# Fitting an antibody Fv to an actinomycete oxidoreductase

The surface this antibody covers is a helix carrying both charged and aliphatic side chains, with a short hydrophobic strand and some glutamates nearby. It belongs to an FAD-dependent pyridine nucleotide-disulfide oxidoreductase from Actinomycetes, possibly just one domain of it.

Target: MKGQPMVSETHVRELLESSYEDAHLILEMGQLSVIDGASAEKDESALVVATARELRESHDVAHVNDEELTSIAALLDDRIAKLGA

Starting Fv: VH: DVQLQESGPSLVKPSQTLSLTCSVTGDGGVLTFRSWIRKFPGNRLEYMGFVNYKRPSKYNPSLKSRISITRDTSKNQYYLDLNSVTTEDTATYYCANDPFDYWGQGTLVTVSA VL: DIVLTQSPATLSVTPGNSVSLSCRASQSAGMYFHWYQQKSHESPRLLIKYASYKESGIPSRFSGSGSGTDFTLSINSVETEDFGMYFCQQSNQFPDTFGGGTKLEIK

The two are predicted to dock like this:
């Protein structure tokens, strides 16, 4: 069963607009954050939820509106639930 | 763009293991959940399970210990093994991203003596 | 498992008319509910995700609505390319489950 939403449009926007070449959205100790890919690979306790590259490949990020950001956030919540289930 | 392609035998005998490969091409990330779904004759779809790069695979309880889903990240491939098949496992097998925005073309596997 | 019941099993329509396809869940799926189209000899194609969000590239005549246990896929002014099978799917409770499908056919 899905609980309270964790991922917001703000998280998605931060991920997609990051200056990192391949930003990673990670879950660590119940907290979401956007970090660079090299740091994410070194952090054994971090669970990678998404990368900017992945989202850009599967979405038209040049035309992302609020509705699409909301659907991406829902997708990432879905993913988090499966990672924890 | 991402493409998924199933490959493997089209005919398997009862009691054998059905083994399929999903090959992913394009810029599909290693973080995407890779799933197997099958469609039985009569249009019934069954979600079989998924694999992820960091967490153990998870399987539909209906398949119990018969199923194994694994991946080889270096080849951008993932695999389905279904043990001890019967004629009731005859279906079209699809690999797909999760959520199911990209699907392979599907491969029909017939289980017959 | 959450059981999804689609109705009707077959829906005959003249192109240009509008239709609605129903899917009901045995327990709440929240908004974690999706619609697919599958034409003969093709793979399923995602149309609507999370109850009402249209997938990129899907024509505007498709829309989804509903939440909880009752979900609807609407097709305004059906075109000849729309005939085929439609499946609903829930992802609220593992394992994901699919409805039995609605066949949309020419009247």
């Amino acid at each position: 069963m899905k609980g309270q939403p964790m991922v917001s449009e703000t998280h998605v926007r931060e991920l997609l607009e990051s200056s990192y070449e391949d930003a990673h959205l990670i879950l660590e100790m119940g907290q979401l954050s956007v970090i660079d890919g090299a740091s994410a690979e070194k952090d054994e306790s971090a669970l990678v939820v998404a990368t900017a590259r992945e989202l850009r490949e599967s979405h038209d990020v040049a035309h992302v509106n609020d509705e699409e950001l909301t659907s991406i956030a829902a997708l990432l919540d879905d993913r988090i639930a499966k990672l924890g289930a | 763009d991402v493409q998924l392609q199933e490959s493997g035998p089209s005919l398997v005998k009862p009691s054998q293991t059905l083994s399929l490969t999903c090959s992913v091409t394009g810029d599909g990330g290693v973080l995407t959940f890779r799933s197997w779904i099958r469609k039985f004759p009569g249009n019934r779809l069954e979600y079989m399970g998924f694999v992820n790069y960091k967490r153990p695979s998870k399987y539909n309880p209906s398949l119990k210990s018969r199923i194994s889903i694994t991946r080889d990240t270096s080849k951008n491939q993932y695999y389905l093994d279904l043990n001890s098949v019967t004629t009731e496992d005859t279906a079209t097998y699809y690999c797909a991203n999760d959520p199911f925005d990209y699907w392979g073309q599907g491969t029909l596997v017939t289980v017959s003596a | 498992d959450i059981v999804l019941t689609q109705s009707p099993a077959t829906l005959s329509v003249t192109p240009g008319n509008s239709v609605s396809l129903s899917c009901r869940a045995s327990q709440s799926a929240g908004m974690y509910f999706h619609w697919y189209q599958q034409k003969s000899h093709e793979s399923p194609r995602l149309l609507i995700k999370y109850a009402s969000y249209k997938e990129s590239g899907i024509p505007s005549r498709f829309s989804g609505s509903g939440s909880g246990t009752d979900f609807t896929l609407s097709i305004n002014s059906v075109e000849t390319e729309d005939f085929g099978m439609y499946f609903c799917q829930q992802s609220n409770q593992f394992p994901d489950t699919f409805g039995g499908g609605t066949k949309l056919e020419i009247k």

Every structure here is predicted, and every effect rests on a computed assessment of the interface, with nothing measured. Numbering runs sequentially along each chain. Antibody residues are marked VH or VL, and unmarked residues are the target's. Each design is built on and compared with the incumbent, the best so far.

## VH Phe33Trp/Lys54His

Does this variant weaken or strengthen association with the target?

Result: Neither, by prediction, so the incumbent stays. Like phenylalanine, VH Trp33 lies against Arg79, Lys82 and Leu83, and it adds a hydrogen bond to the Val49 backbone. VH His54 touches Val48, giving up lysine's contact with Leu47 and its bond to the Ala46 backbone. Gain and loss may cancel.

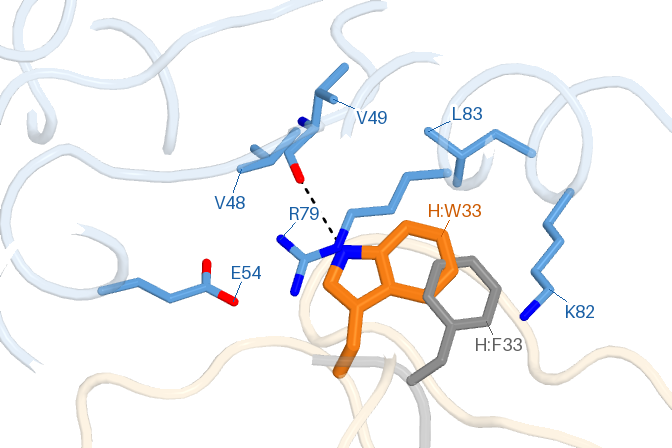
VH Phe33Trp, old side chain gray and new orange, with target Val49, Arg79, Lys82 and Leu83 in blue. Only one of the repeated predictions is pictured each time, with dashes for its possible hydrogen bonds; the discussion ignores those that don't recur across predictions.

## VH Thr32Ser/VL Tyr53Pro

Which way does affinity move with these changes?

Result: Downward, in the model. VH Ser32 loses threonine's hydrogen bond to Glu54. VL Tyr53 spans Glu67, Thr70 and Ser71, whereas proline reaches only Ser71 and may also constrain its loop. Either change could be responsible.

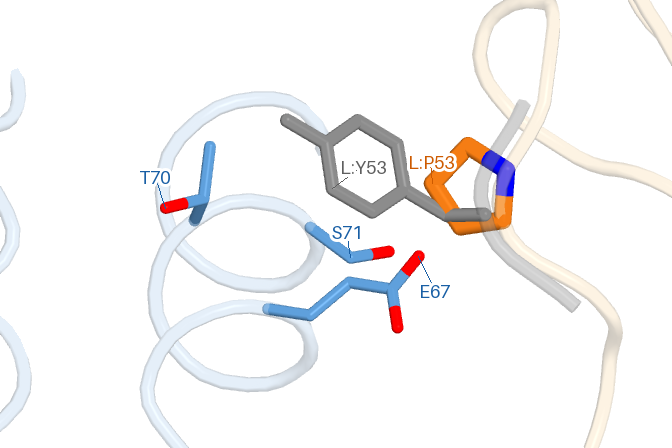
VL Tyr53Pro beside Glu67, Thr70 and Ser71.

## VH Phe33Gln/Lys54Phe

Does this pair help or hurt?

Result: It hurts predicted binding badly. It removes the ring resting on Arg79, Lys82 and Leu83, along with the lysine that meets Ala46 and Leu47. The new complex cannot be placed reliably, so its contacts offer no explanation.

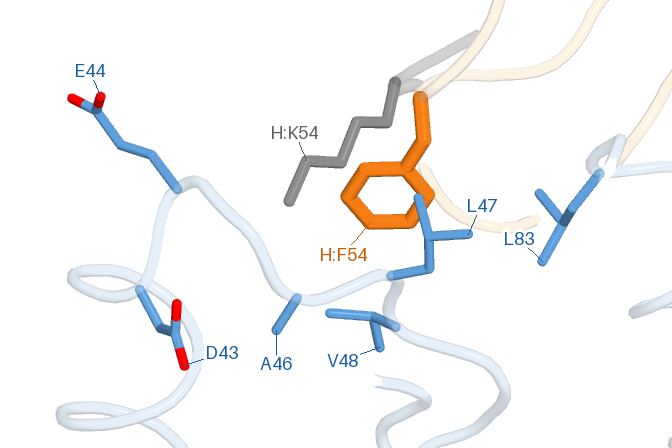
VH Lys54Phe with Ala46, Leu47 and Val48.

## VH Asn52Gln/Lys58Trp

Should these changes go into affinity maturation?

Result: Optional; predicted binding seems unaffected, and they are left out. VH Gln52 only grazes Leu83, where asparagine sits snugly, and VH Trp58 drops lysine's contact with Ala85. Neither contact appears decisive here.

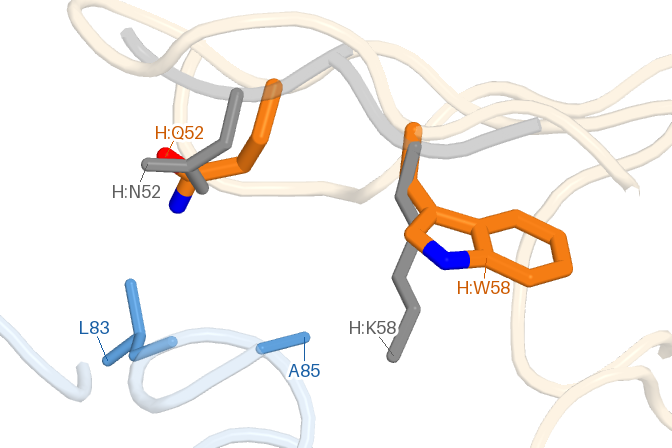
VH Asn52Gln/Lys58Trp with Leu83 and Ala85.

## VH Gly28Tyr/Phe33Glu

Does this design gain or lose affinity?

Result: It loses predicted affinity. VH position 28 has no lasting contact either way. VH Glu33 keeps only Lys82 of phenylalanine's three partners, and VH Asp98 now sits near the like-charged Asp78. An acid looks attractive beside arginine and lysine, but their long hydrocarbon stems may prefer a nonpolar neighbour.

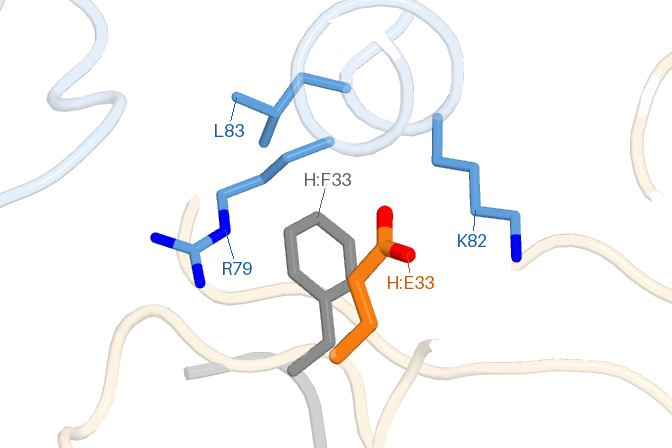
VH Phe33Glu with Arg79, Lys82 and Leu83.

## VH Thr32Tyr/VL Gln27Asn

Is this an upgrade?

Result: More of a sidegrade, as computed, so the starting Fv remains the incumbent. VH Tyr32 leans on Glu54 in place of threonine's hydrogen bond, perhaps an even trade. VL Asn27 loses only a faint touch on Met1.

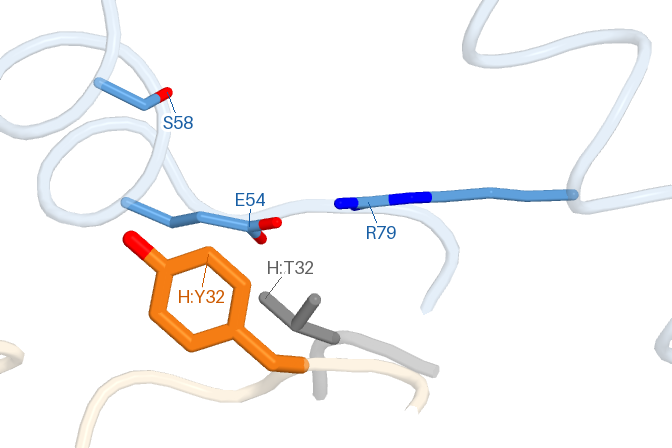
VH Thr32Tyr with Glu54, Ser58 and Arg79.

## VH Asp98Glu/VL Tyr32His

Does this variant weaken or strengthen the association?

Result: It strengthens the modelled association and becomes the incumbent. VH Glu98, one carbon longer, keeps the salt bridge to Lys82 and adds a hydrogen bond from its own backbone to Arg79. VL His32 gives up tyrosine's contact with Lys2 but now hydrogen-bonds to Asp78 as well as touching it. Elsewhere, VL Phe94 meets Lys82 and VH Asn52 bonds to the Val48 backbone. Better polar pairing along the helix is a plausible cause, though neither change is tested alone.

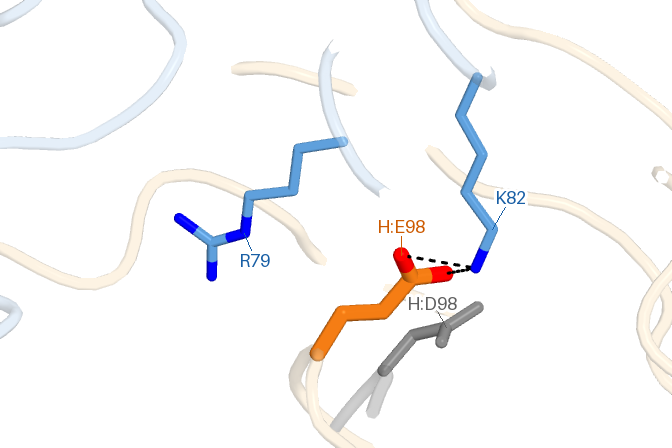
VH Asp98Glu with Arg79 and Lys82.

## VH Pro56Phe/VL Asn92Phe

Where does affinity go with two added phenylalanines?

Result: Upward, by prediction, and both are carried forward. VH Phe56 reaches Leu83, where proline has no steady contact, and VL Phe92 firms up a glancing contact with Met1. The pose shifts: VH Leu31 settles on Val48 and Ala50, while VH Thr32 lets go of Glu54. Added nonpolar contact may outweigh that lost hydrogen bond.

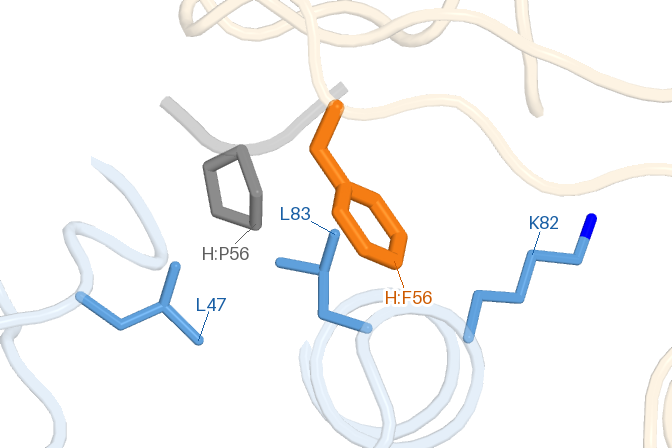
VH Pro56Phe with Leu47, Lys82 and Leu83.

## VH Gly29Asn/VL Ser91Thr

Do these changes help or hurt?

Result: Neither, in the model, and the incumbent stands. VL Thr91 preserves serine's hydroxyl and its bond to Asp78. VH Asn29 gains a hydrogen bond to Glu54 that glycine lacks, but such a bond may do little more than replace one to water.

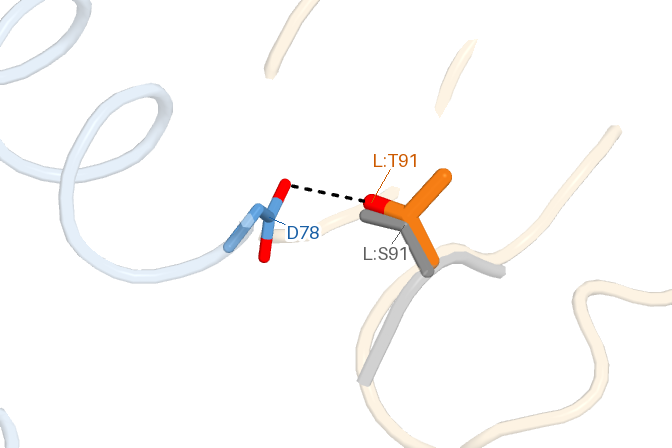
VL Ser91Thr beside Asp78.

## VH Thr32Asp/Lys58Asn

Does this pair belong in affinity maturation?

Result: No; it seems to undermine predicted binding. In the incumbent, VH Lys58 hydrogen-bonds to the Lys82 backbone, and the shorter asparagine hardly reaches that residue. VH Asp32 loses a light touch on Arg79, and VH Phe50 comes off Leu83. A looser hold on the helix end could explain it, as could added acid near Glu54.

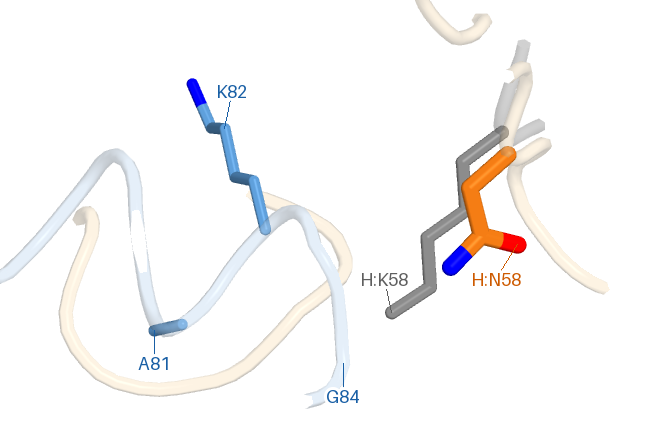
VH Lys58Asn with Ala81, Lys82 and Gly84.

## VH Pro99Thr/VL Ser91Thr

Can you tell whether this variant gains or loses affinity?

Result: It is predicted to lose affinity. VH Pro99 rests on Leu75, which threonine merely brushes, while VL Thr91 keeps the Asp78 bond. Contacts around Lys82 and Leu83 fall away, although VH Glu98 gains a salt bridge to Arg79. Since VL Ser91Thr is tolerated in an earlier pairing, suspicion falls on losing the rigid, nonpolar proline.

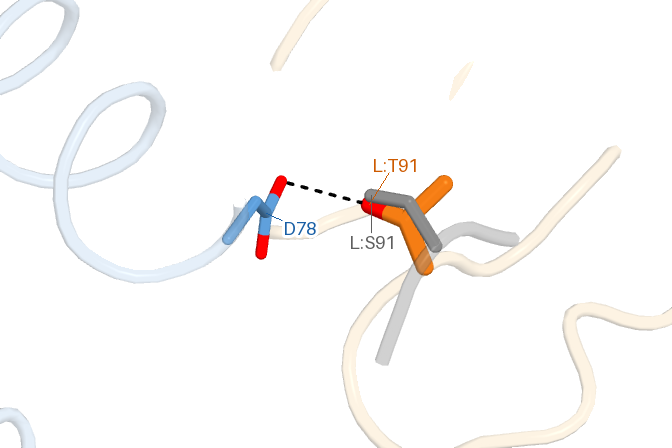
VL Ser91Thr with Asp78.

## VH Phe33Ile/Phe100Gly

Is replacing these two rings an upgrade?

Result: Yes, a predicted upgrade, and the new incumbent. VH Ile33 stays on Arg79 and Lys82 but releases Leu83. VH position 100 has no steady target contact before or after, so any effect of glycine is probably indirect. VH Tyr47 now hydrogen-bonds to Lys82, and VH Asn52 to the backbone of Lys82 and Leu83. In exchange, VH Phe50 and VH Phe56 leave Leu83, and VH Lys58 loses its backbone bond. The smaller side chains may together let the helix end seat better.

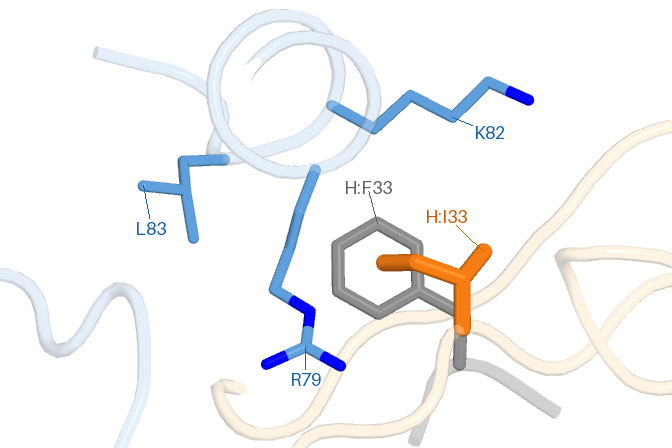
VH Phe33Ile with Arg79, Lys82 and Leu83.

## VL Tyr53Thr/Asp96Glu

Is the association weaker or stronger with this pair?

Result: Neither, as modelled, so the pair is not kept. VL Glu96 maintains aspartate's salt bridge to Lys82. VL Thr53 holds Ser71 but loses Glu67 and Thr70. Its neighbours may compensate, as VL Ser52 bonds to Glu67 and VL Tyr50 reaches Ser71.

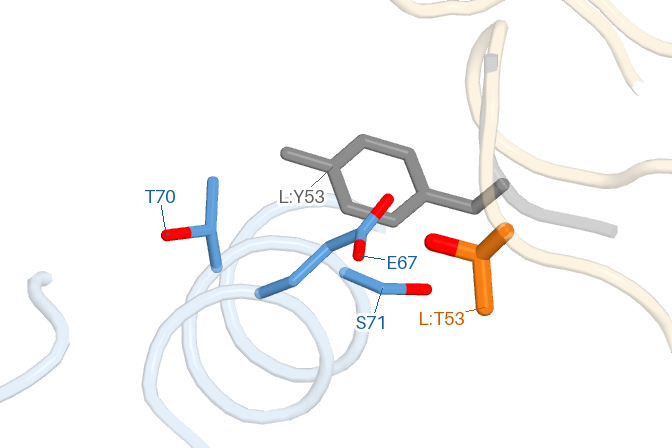
VL Tyr53Thr with Glu67, Thr70 and Ser71.

## VH Tyr53Ser/VL Tyr50Phe

Which direction does affinity take when these tyrosines change?

Result: Steeply downward, by prediction. VH Tyr53 bonds to the Val48 backbone and lies against Val48 and Leu83; serine does none of this. VL Phe50 still covers Ala74 and Leu75 but, lacking the hydroxyl, loses Asp78 and the hydrogen bond to it. Each tyrosine combines packing with a polar anchor, and either loss or both could account for the drop.

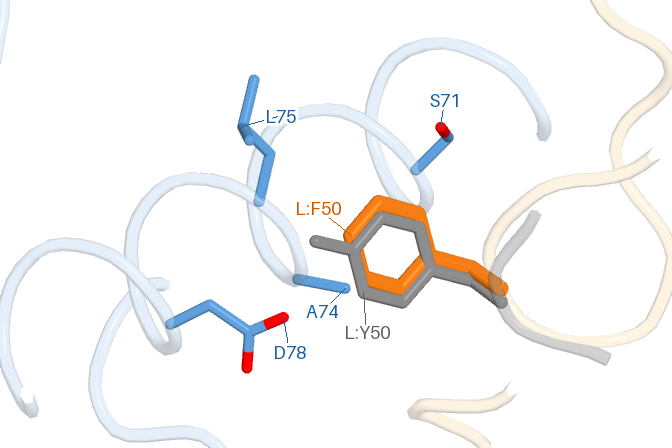
VL Tyr50Phe with Ala74, Leu75 and Asp78.

## VL Met31Ile/Tyr53Thr

Does this combination help or hurt?

Result: Neither; computed binding holds level and the incumbent stays. VL Ile31 keeps methionine's contact with Ala74 but not Thr70, and VL Thr53 again retains only Ser71. Covering Thr70 appears dispensable.

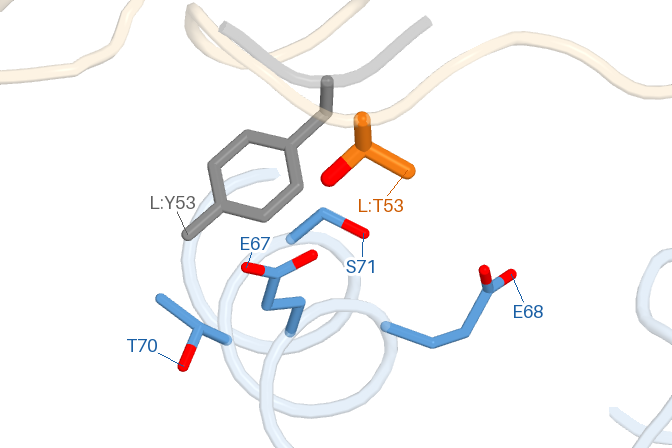
VL Tyr53Thr with Glu67, Glu68, Thr70 and Ser71.

## VL Tyr53Thr/Lys54Arg

Should these two enter a maturation round?

Result: Optional; modelled binding seems unaffected, and they are not adopted. VL position 54 makes no steady contact with either basic side chain. VL Thr53 once more gives up Glu67 and Thr70 while VL Tyr50 picks up Ser71, suggesting that VL position 53 needs no aromatic ring.

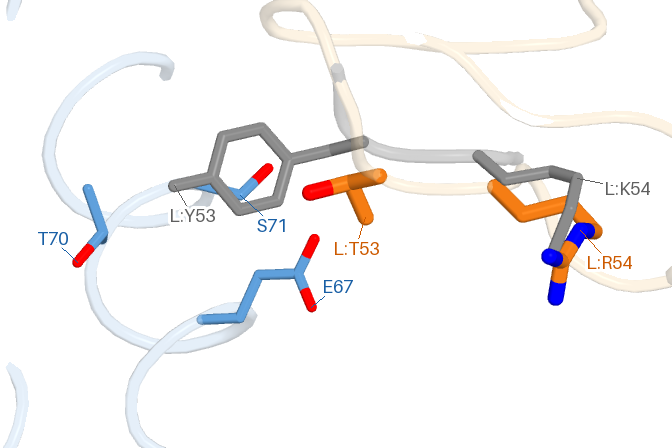
VL Tyr53Thr/Lys54Arg with Glu67, Thr70 and Ser71.

## VH Ser57Gly/VL Ser91Thr

Would you say this variant gains or loses affinity?

Result: Neither; predicted affinity is about the same, and the incumbent holds. Neither serine nor glycine at VH position 57 engages the target, and VL Thr91 preserves the Asp78 bond. VH Phe56 regains Leu83 without evident benefit.

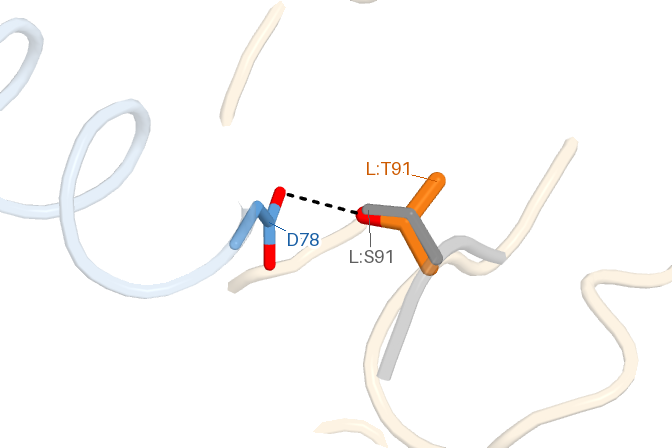
VL Ser91Thr next to Asp78.

## What this target wants

The best design overall is the one that adds VH Phe33Ile/Phe100Gly. It also carries VH Pro56Phe/Asp98Glu and VL Tyr32His/Asn92Phe, and is predicted to bind far better than the starting Fv, with a confidently modelled interface.

Final Fv: VH: DVQLQESGPSLVKPSQTLSLTCSVTGDGGVLTIRSWIRKFPGNRLEYMGFVNYKRFSKYNPSLKSRISITRDTSKNQYYLDLNSVTTEDTATYYCANEPGDYWGQGTLVTVSA VL: DIVLTQSPATLSVTPGNSVSLSCRASQSAGMHFHWYQQKSHESPRLLIKYASYKESGIPSRFSGSGSGTDFTLSINSVETEDFGMYFCQQSFQFPDTFGGGTKLEIK

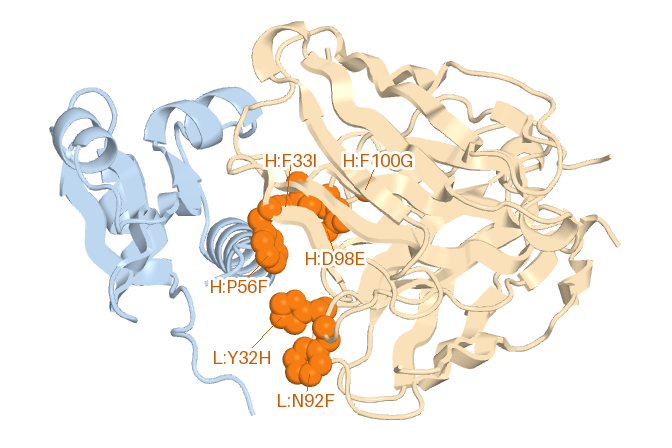
The final complex, target pale blue and antibody pale orange, with side chains that differ from the start as orange spheres.

The predictions favor a binder organized around two charged residues on the helix. Lys82 takes acids at VH 98 and VL 96, plus a hydrogen bond from VH Tyr47. Asp78 takes hydrogen-bond donors: VL His32, VL Tyr50 and a small hydroxyl side chain at VL 91.

Around these, they favor nonpolar contact: a hydrophobic residue at VH 33 against Arg79 and Lys82, VH Pro99 on Leu75, and VH Leu31 and VH Tyr53 on the strand at Val48. There is more latitude near Glu67 and Thr70, and an extra hydrogen bond to Glu54 brings no evident gain.

Because the changes come in pairs, warnings about single residues are inferences. The predictions argue against glutamine or glutamate at VH 33, proline at VL 53, threonine at VH 99 and the VH Thr32Asp/Lys58Asn pair, and strongly against giving up VH Tyr53 and the VL Tyr50 hydroxyl together.